# Designing a minibinder for a cupin domain-containing protein

The target is a cupin domain-containing protein from Gammaproteobacteria.

Target sequence: MTVIIKRQATPEEQQASQHWALWESGETDRFAYQYDQDVQFVVQSGEAVIHSPGNPPVAIAAGNHVTIRKGVDGLWAIRTPVVNRYQYL

Starting binder sequence: NPQPEPPMSPSAEALLKELMAVDEDVHLKYEPSDKMIKEIRVLFVPFFTAFKAFNKSKGGEEKAKEAVLMAAAKEFLALLKKQKPELAALAALQ

Modelled complex:
Amino acid sequence: MTVIIKRQATPEEQQASQHWALWESGETDRFAYQYDQDVQFVVQSGEAVIHSPGNPPVAIAAGNHVTIRKGVDGLWAIRTPVVNRYQYL
Amino acid sequence: NPQPEPPMSPSAEALLKELMAVDEDVHLKYEPSDKMIKEIRVLFVPFFTAFKAFNKSKGGEEKAKEAVLMAAAKEFLALLKKQKPELAALAALQ
């Protein structure tokens, strides 16, 4: 099942995420990524929308916790430069 | 982690930007039913297949793959634009 799950990060997740890997969109305003592992991330700054074949678009912003399941084909539209702390599961 | 995209023409860029904005607007602003989402996403698949093929293009393939992408994107955008007024009318009744 291809699922993108968005919610507010808990304070514990925000704190734990500071040890996760850093990713920055930089000047990129659109990219595709196929997920071959489950991933979770907490958005540190910025805003984006994730489009995928199996889900309605998912809007994400700073403070959100996002889980993307293995098998999702995501197409990201970046609204403002995004910084994520992410971890593969 | 994201992969870099090959450059595309300004017209293809404009089309994709419009398409993704309308896709967001239709789904997030009006919250279509599960059935309508399923029907709409049928055309996202060939569009995204063509987009990924363009992203992997090399050695002069880019223009041909871009043309396929633009054709699929236009069909998906047309579907979205057809559905948007109907969804806006339904949302106003709620």

All structures and outcomes here are model predictions, untested by experiment.

## H27->L/F76->W

Would H27->L/F76->W disrupt binding to the target? Yes, predicted binding weakens, so the starting design remains the parent, the best design so far. In binder helix 1, H27 rests against target P56 and P57, whereas leucine reaches only P57. Position 76, in helix 3, makes no lasting target contact with either side chain. The lost proline contact may explain the drop, but this trial cannot separate the changes.

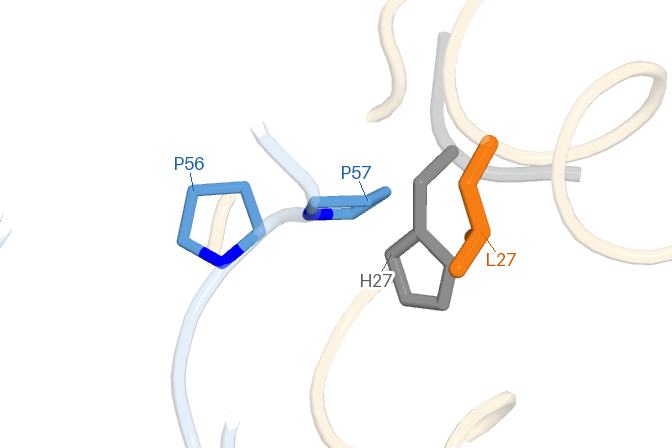
H27->L beside target P56 and P57, with the old side chain gray, the new one orange and target residues blue. Only one of the repeated predictions is pictured each time, with dashes for its possible hydrogen bonds; the description keeps to bonds found in a majority of the models.

## D23->P/F51->R

Is the D23->P/F51->R variant a stronger binder than the parent, or a weaker one? Much weaker, by prediction, with no reliable bound arrangement. The parent's D23 hydrogen-bonds to target H51, and its F51, in helix 2, lies against target R30, A32 and L75. Proline could distort helix 1, while arginine would bring positive charge toward target R30. Either might be responsible.

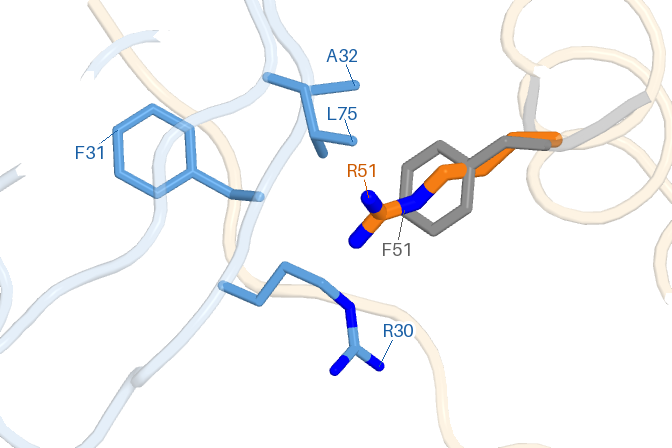
F51->R, overlaid on the parent's pose, near target R30, A32 and L75.

## D23->I

Does D23->I outperform the parent at binding? No, it is predicted to underperform badly. Isoleucine still touches target H51, but gives up the hydrogen bond to it and the contact with target P57. This suggests that the histidine needs a polar partner.

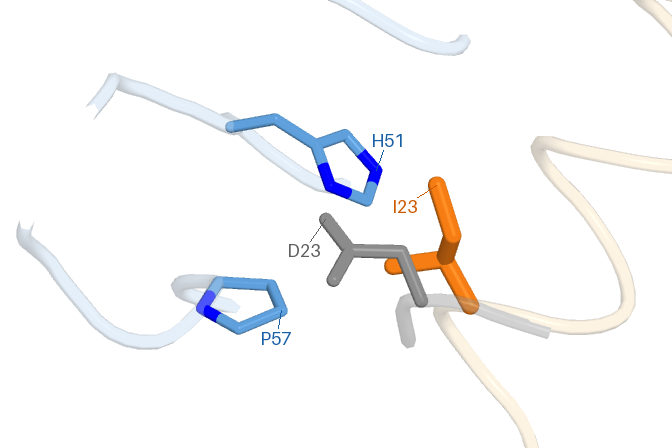
D23->I beside target H51 and P57.

## E5->Y/F47->L

Would E5->Y/F47->L disrupt binding? Yes, severely in the model, which cannot place the binder with confidence. In the parent, loop residue E5 forms a salt bridge with target R30, and F47 in helix 2 meets target L75. Tyrosine removes the charge and leucine offers less hydrophobic surface, so both could contribute.

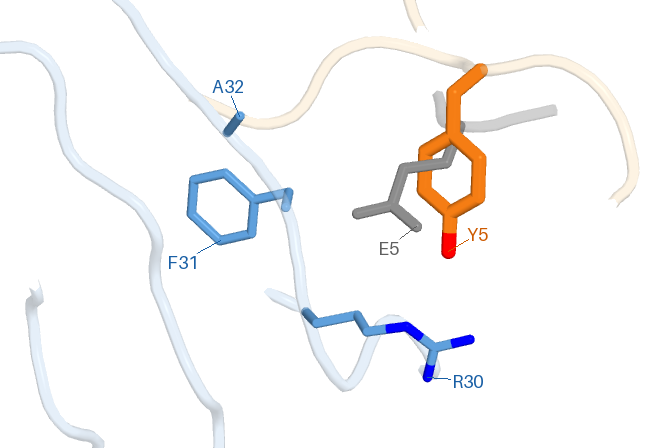
E5->Y near target R30, F31 and A32.

## P2->F

Does P2->F make a stronger binder or a weaker one? A stronger one, as modelled, and it becomes the parent. In the binder's N-terminal loop, both proline and phenylalanine contact target F31. The larger aromatic ring plausibly covers that hydrophobic partner better.

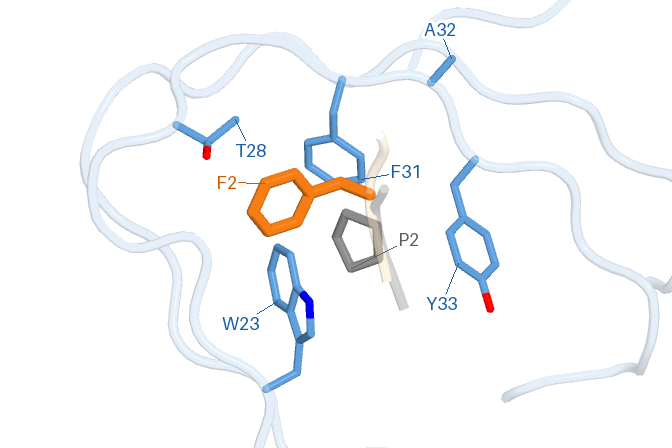
P2->F among target W23, F31 and Y33.

## L28->N

Does L28->N bind better than the new parent? No, it is expected to bind less well. Binder L28, in helix 1, only grazes target P57 and A59, and asparagine holds no stable contact. Binder F48 also loses touch with target P53. Even a marginal hydrophobic contact may be worth keeping.

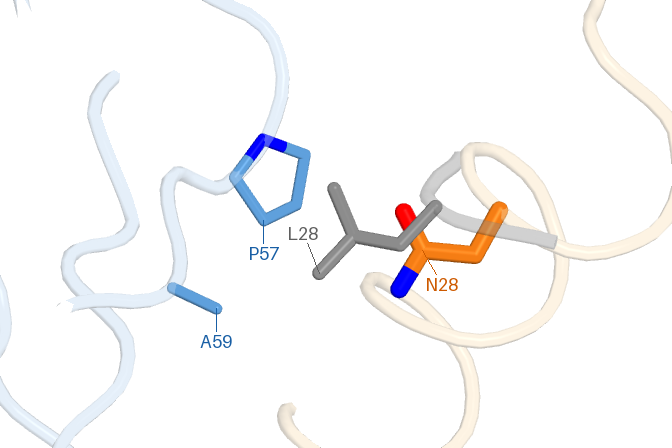
L28->N near target P57 and A59.

## D23->V

Would D23->V disrupt binding? Yes, predicted binding falls sharply. Like isoleucine, valine touches target H51 but cannot hydrogen-bond to it. Binder E24 picks up a hydrogen bond to that histidine without rescuing the design. Both replacements are also beta-branched, which helices disfavor, so shape may matter alongside polarity.

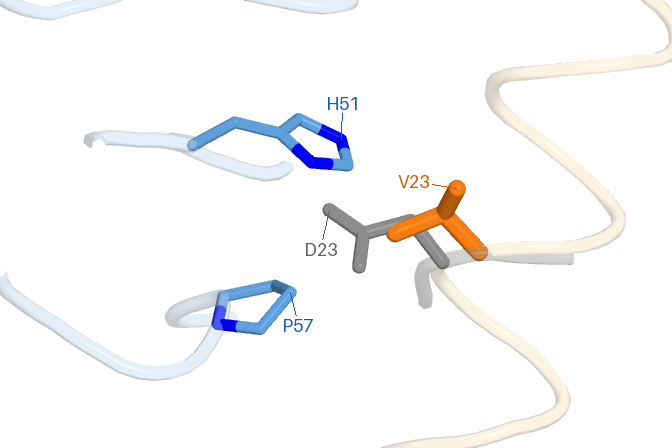
D23->V beside target H51 and P57.

## H27->M

Which better describes H27->M, stronger than the parent or weaker? Weaker, according to the model. Methionine keeps target P57 and loses P56, as leucine did, and the salt bridge from binder E5 to target R30 disappears. A flat ring may fit these prolines better than an aliphatic chain.

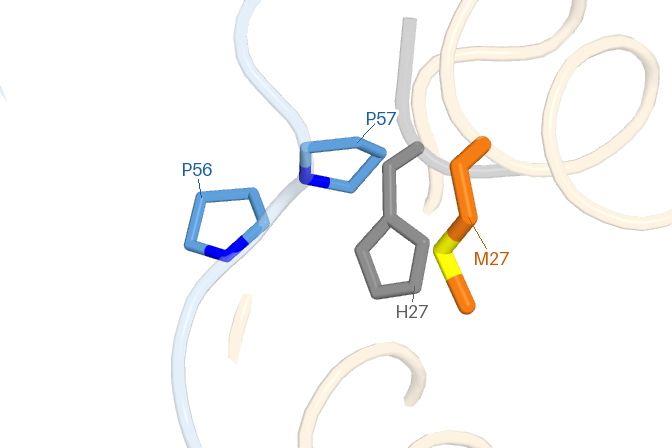
H27->M beside target P56 and P57.

## E5->K

Does E5->K outperform the parent? No, its computed binding is weaker. The binder loop loses its salt bridge to target R30, and lysine merely brushes target D29 and R30. Reversing the charge probably removes an attraction that the nearby aspartate cannot replace.

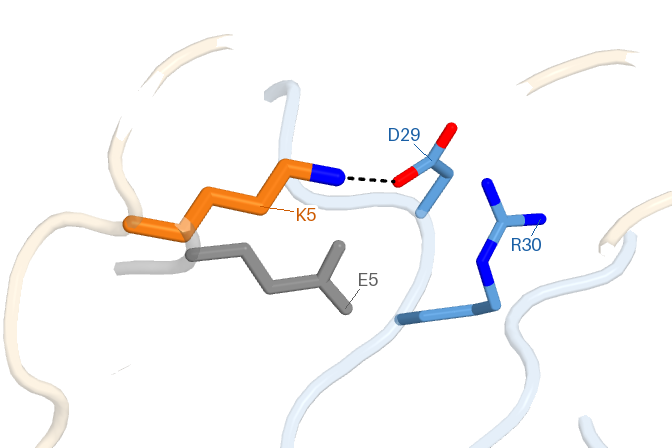
E5->K near target D29 and R30.

## F76->W

Would F76->W alone disrupt binding? No, it greatly enhances predicted binding and is carried forward. Tryptophan reaches from helix 3 to target H51, where phenylalanine made no lasting contact. Binder N1 also gains a backbone hydrogen bond with target Q34, while binder M20 leaves target H51 and binder H27 leaves target P56.

The larger ring plausibly fills space over the histidine. The same change made no such contact in the first trial, with L27 and P2 in the binder, so its value seems to depend on the surrounding sequence.

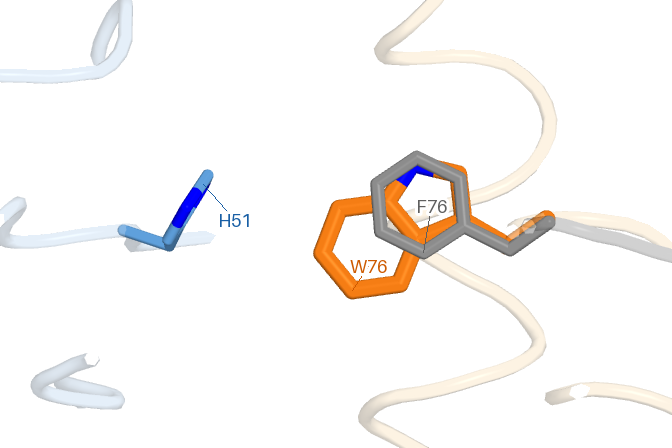
F76->W beside target H51, with the earlier binder overlaid on the new pose.

## K17->A

Is K17->A a stronger binder than this parent, or a weaker one? Far weaker, the model predicts. Binder K17, in helix 1, forms a salt bridge with target D29, while alanine scarcely reaches target R30. Farther away, binder N1 loses its hydrogen bonds to target Q34 and D36, so the salt bridge need not be the cause.

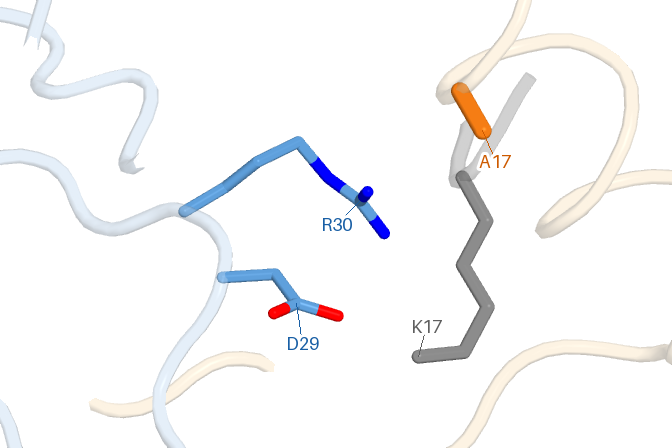
K17->A near target D29 and R30.

## R41->L/F44->M

Does R41->L/F44->M outperform the parent? No, it falls far behind in predicted binding, and the binder shifts on the target. In helix 2, R41 hydrogen-bonds to the backbone of target S52, P53 and N55; leucine just leans on P53. Methionine keeps binder F44's contacts with target S52 and P53 but loses H51 and L75. Polar anchoring and aromatic packing vanish together, so neither can be singled out.

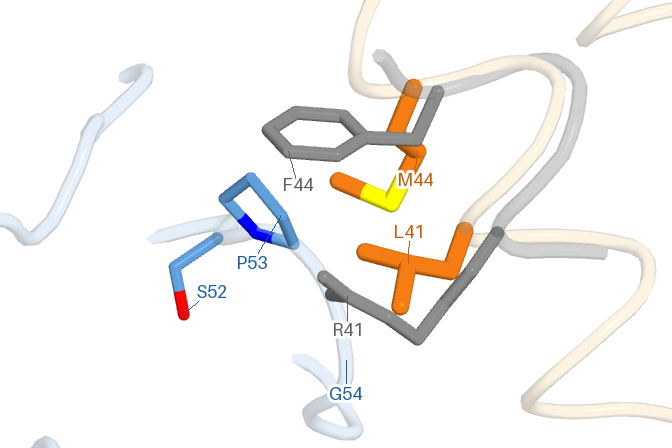
R41->L/F44->M near target S52, P53 and G54, with the parent overlaid on the new pose.

## F51->L

Would F51->L disrupt binding? Yes, the predicted loss is large. Binder F51 spans target A32 and L75, while leucine reaches only L75, and binder N1 again loses its hydrogen bonds. The ring's breadth seems necessary to cover this patch of the target's strands.

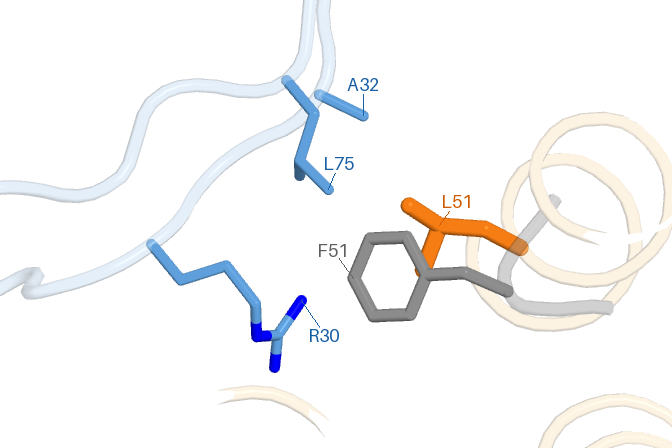
F51->L near target R30, A32 and L75.

## E24->K

Which better describes E24->K, a stronger binder or a weaker one? Neither; it is modelled to bind about equally, and the parent stays. From helix 1, both side chains lie against target A77 and R79 and hydrogen-bond to the backbone of target I78, so length may matter more than charge. The salt bridge between binder K17 and target D29 is lost without evident cost.

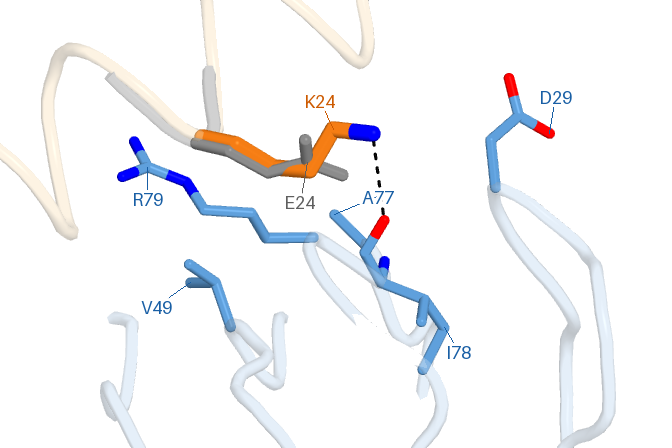
E24->K beside target A77, I78 and R79.

## K29->Y/R41->N

Does K29->Y/R41->N outperform the parent? Yes, predicted binding improves, and both changes are kept. Binder K29, in helix 1, puts positive charge near target R79; tyrosine offers a hydrogen bond instead. Binder N41 keeps a hydrogen bond to the backbone of target N55, though not to S52 or P53, and binder W76 gains contact with target L75. Relief of repulsion is a plausible explanation, but neither change is tested alone.

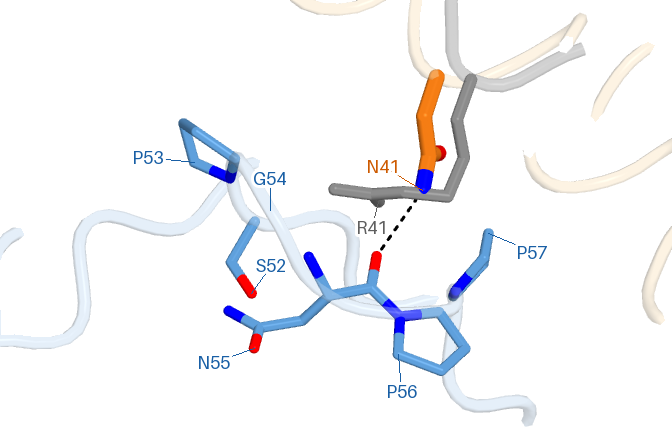
R41->N beside target residues S52 through P57.

## K17->T

Would K17->T disrupt binding? No, predicted binding looks undisturbed, and the parent is retained. Threonine only skims target D29 and R30, giving up both the salt bridge to the former and the like charge beside the latter, effects that may cancel. Alanine fared much worse in an earlier parent, a difference the local contacts do not fully explain.

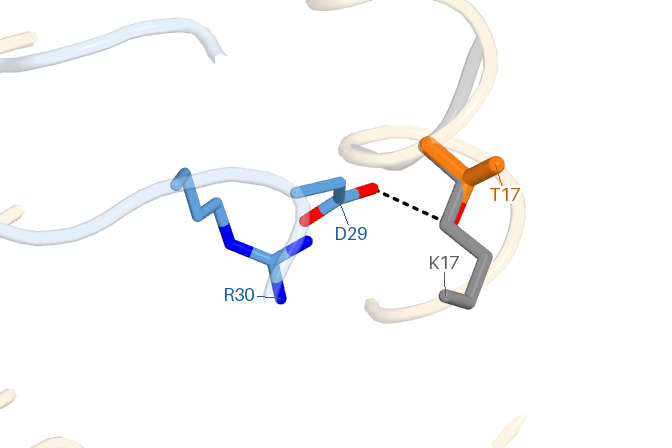
K17->T near target D29 and R30.

## Q3->M/F47->I

Is Q3->M/F47->I stronger or weaker than the parent? Much weaker in the prediction, and the binder is displaced. Binder loop residue Q3 pairs its backbone with target A32 and hydrogen-bonds to target D73; methionine just grazes target Y33. Isoleucine loses binder F47's contact with target L75. Both trials replacing F47 fare badly, but each includes a second change.

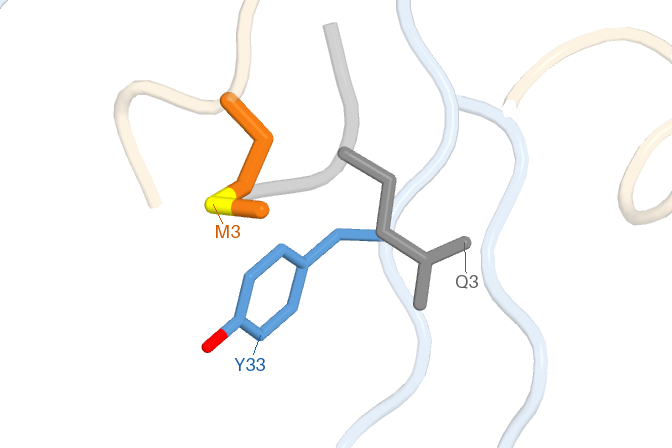
Q3->M near target Y33, with the parent overlaid on the new pose.

## M20->F/N41->D

Does M20->F/N41->D outperform the parent? No, they are predicted to perform alike, so neither change is kept. In helix 1, phenylalanine retains methionine's contact with target R30 and trades target A77 for L75, which binder W76 stops touching. Binder position 41 moves its hydrogen bond from the backbone of target N55 to that of G54. These may be even exchanges or opposing effects.

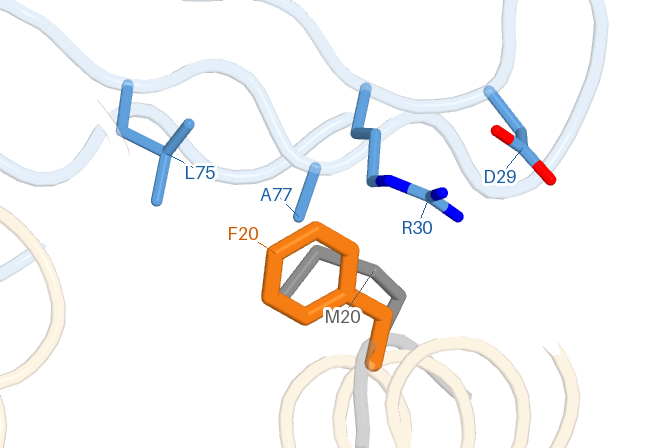
M20->F near target R30, L75 and A77.

## What this target wants from a binder

The best design carries P2->F/K29->Y/R41->N/F76->W and is predicted to bind far better than the start, with a confidently modelled interface.

Final sequence: NFQPEPPMSPSAEALLKELMAVDEDVHLYYEPSDKMIKEINVLFVPFFTAFKAFNKSKGGEEKAKEAVLMAAAKEWLALLKKQKPELAALAALQ

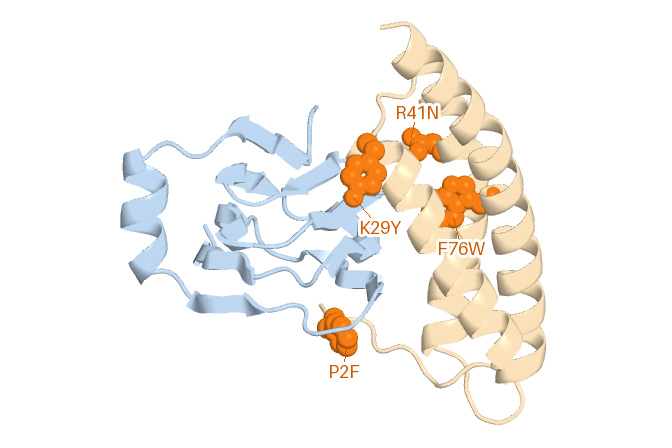
The final complex, with the target pale blue, the binder pale orange and side chains that differ from the start as orange spheres.

The predictions favor broad aromatic side chains over the target's strands. The clearest cases are binder F2 against target F31, binder F51 across target A32 and L75, and binder W76 on target H51. Binder F44, F47 and F48 also surround target L75, though none is tested alone.

Around that core, they favor matched polar partners: binder D23 for target H51, and an acid at binder position 5 for target R30. Binder H27 and L28 are preferred to the replacements tried. With less certainty, the models support tyrosine at binder position 29 facing target R79, a hydrogen-bonding side chain at 41 beside the target loop, and backbone pairing of binder N1 and Q3 with target Q34 and A32.

The binder tolerates lysine at 24 and threonine at 17. The predictions argue against alanine at 17, branched hydrophobic residues at 23, lysine at 5, and trading the core's aromatic rings for smaller aliphatic side chains.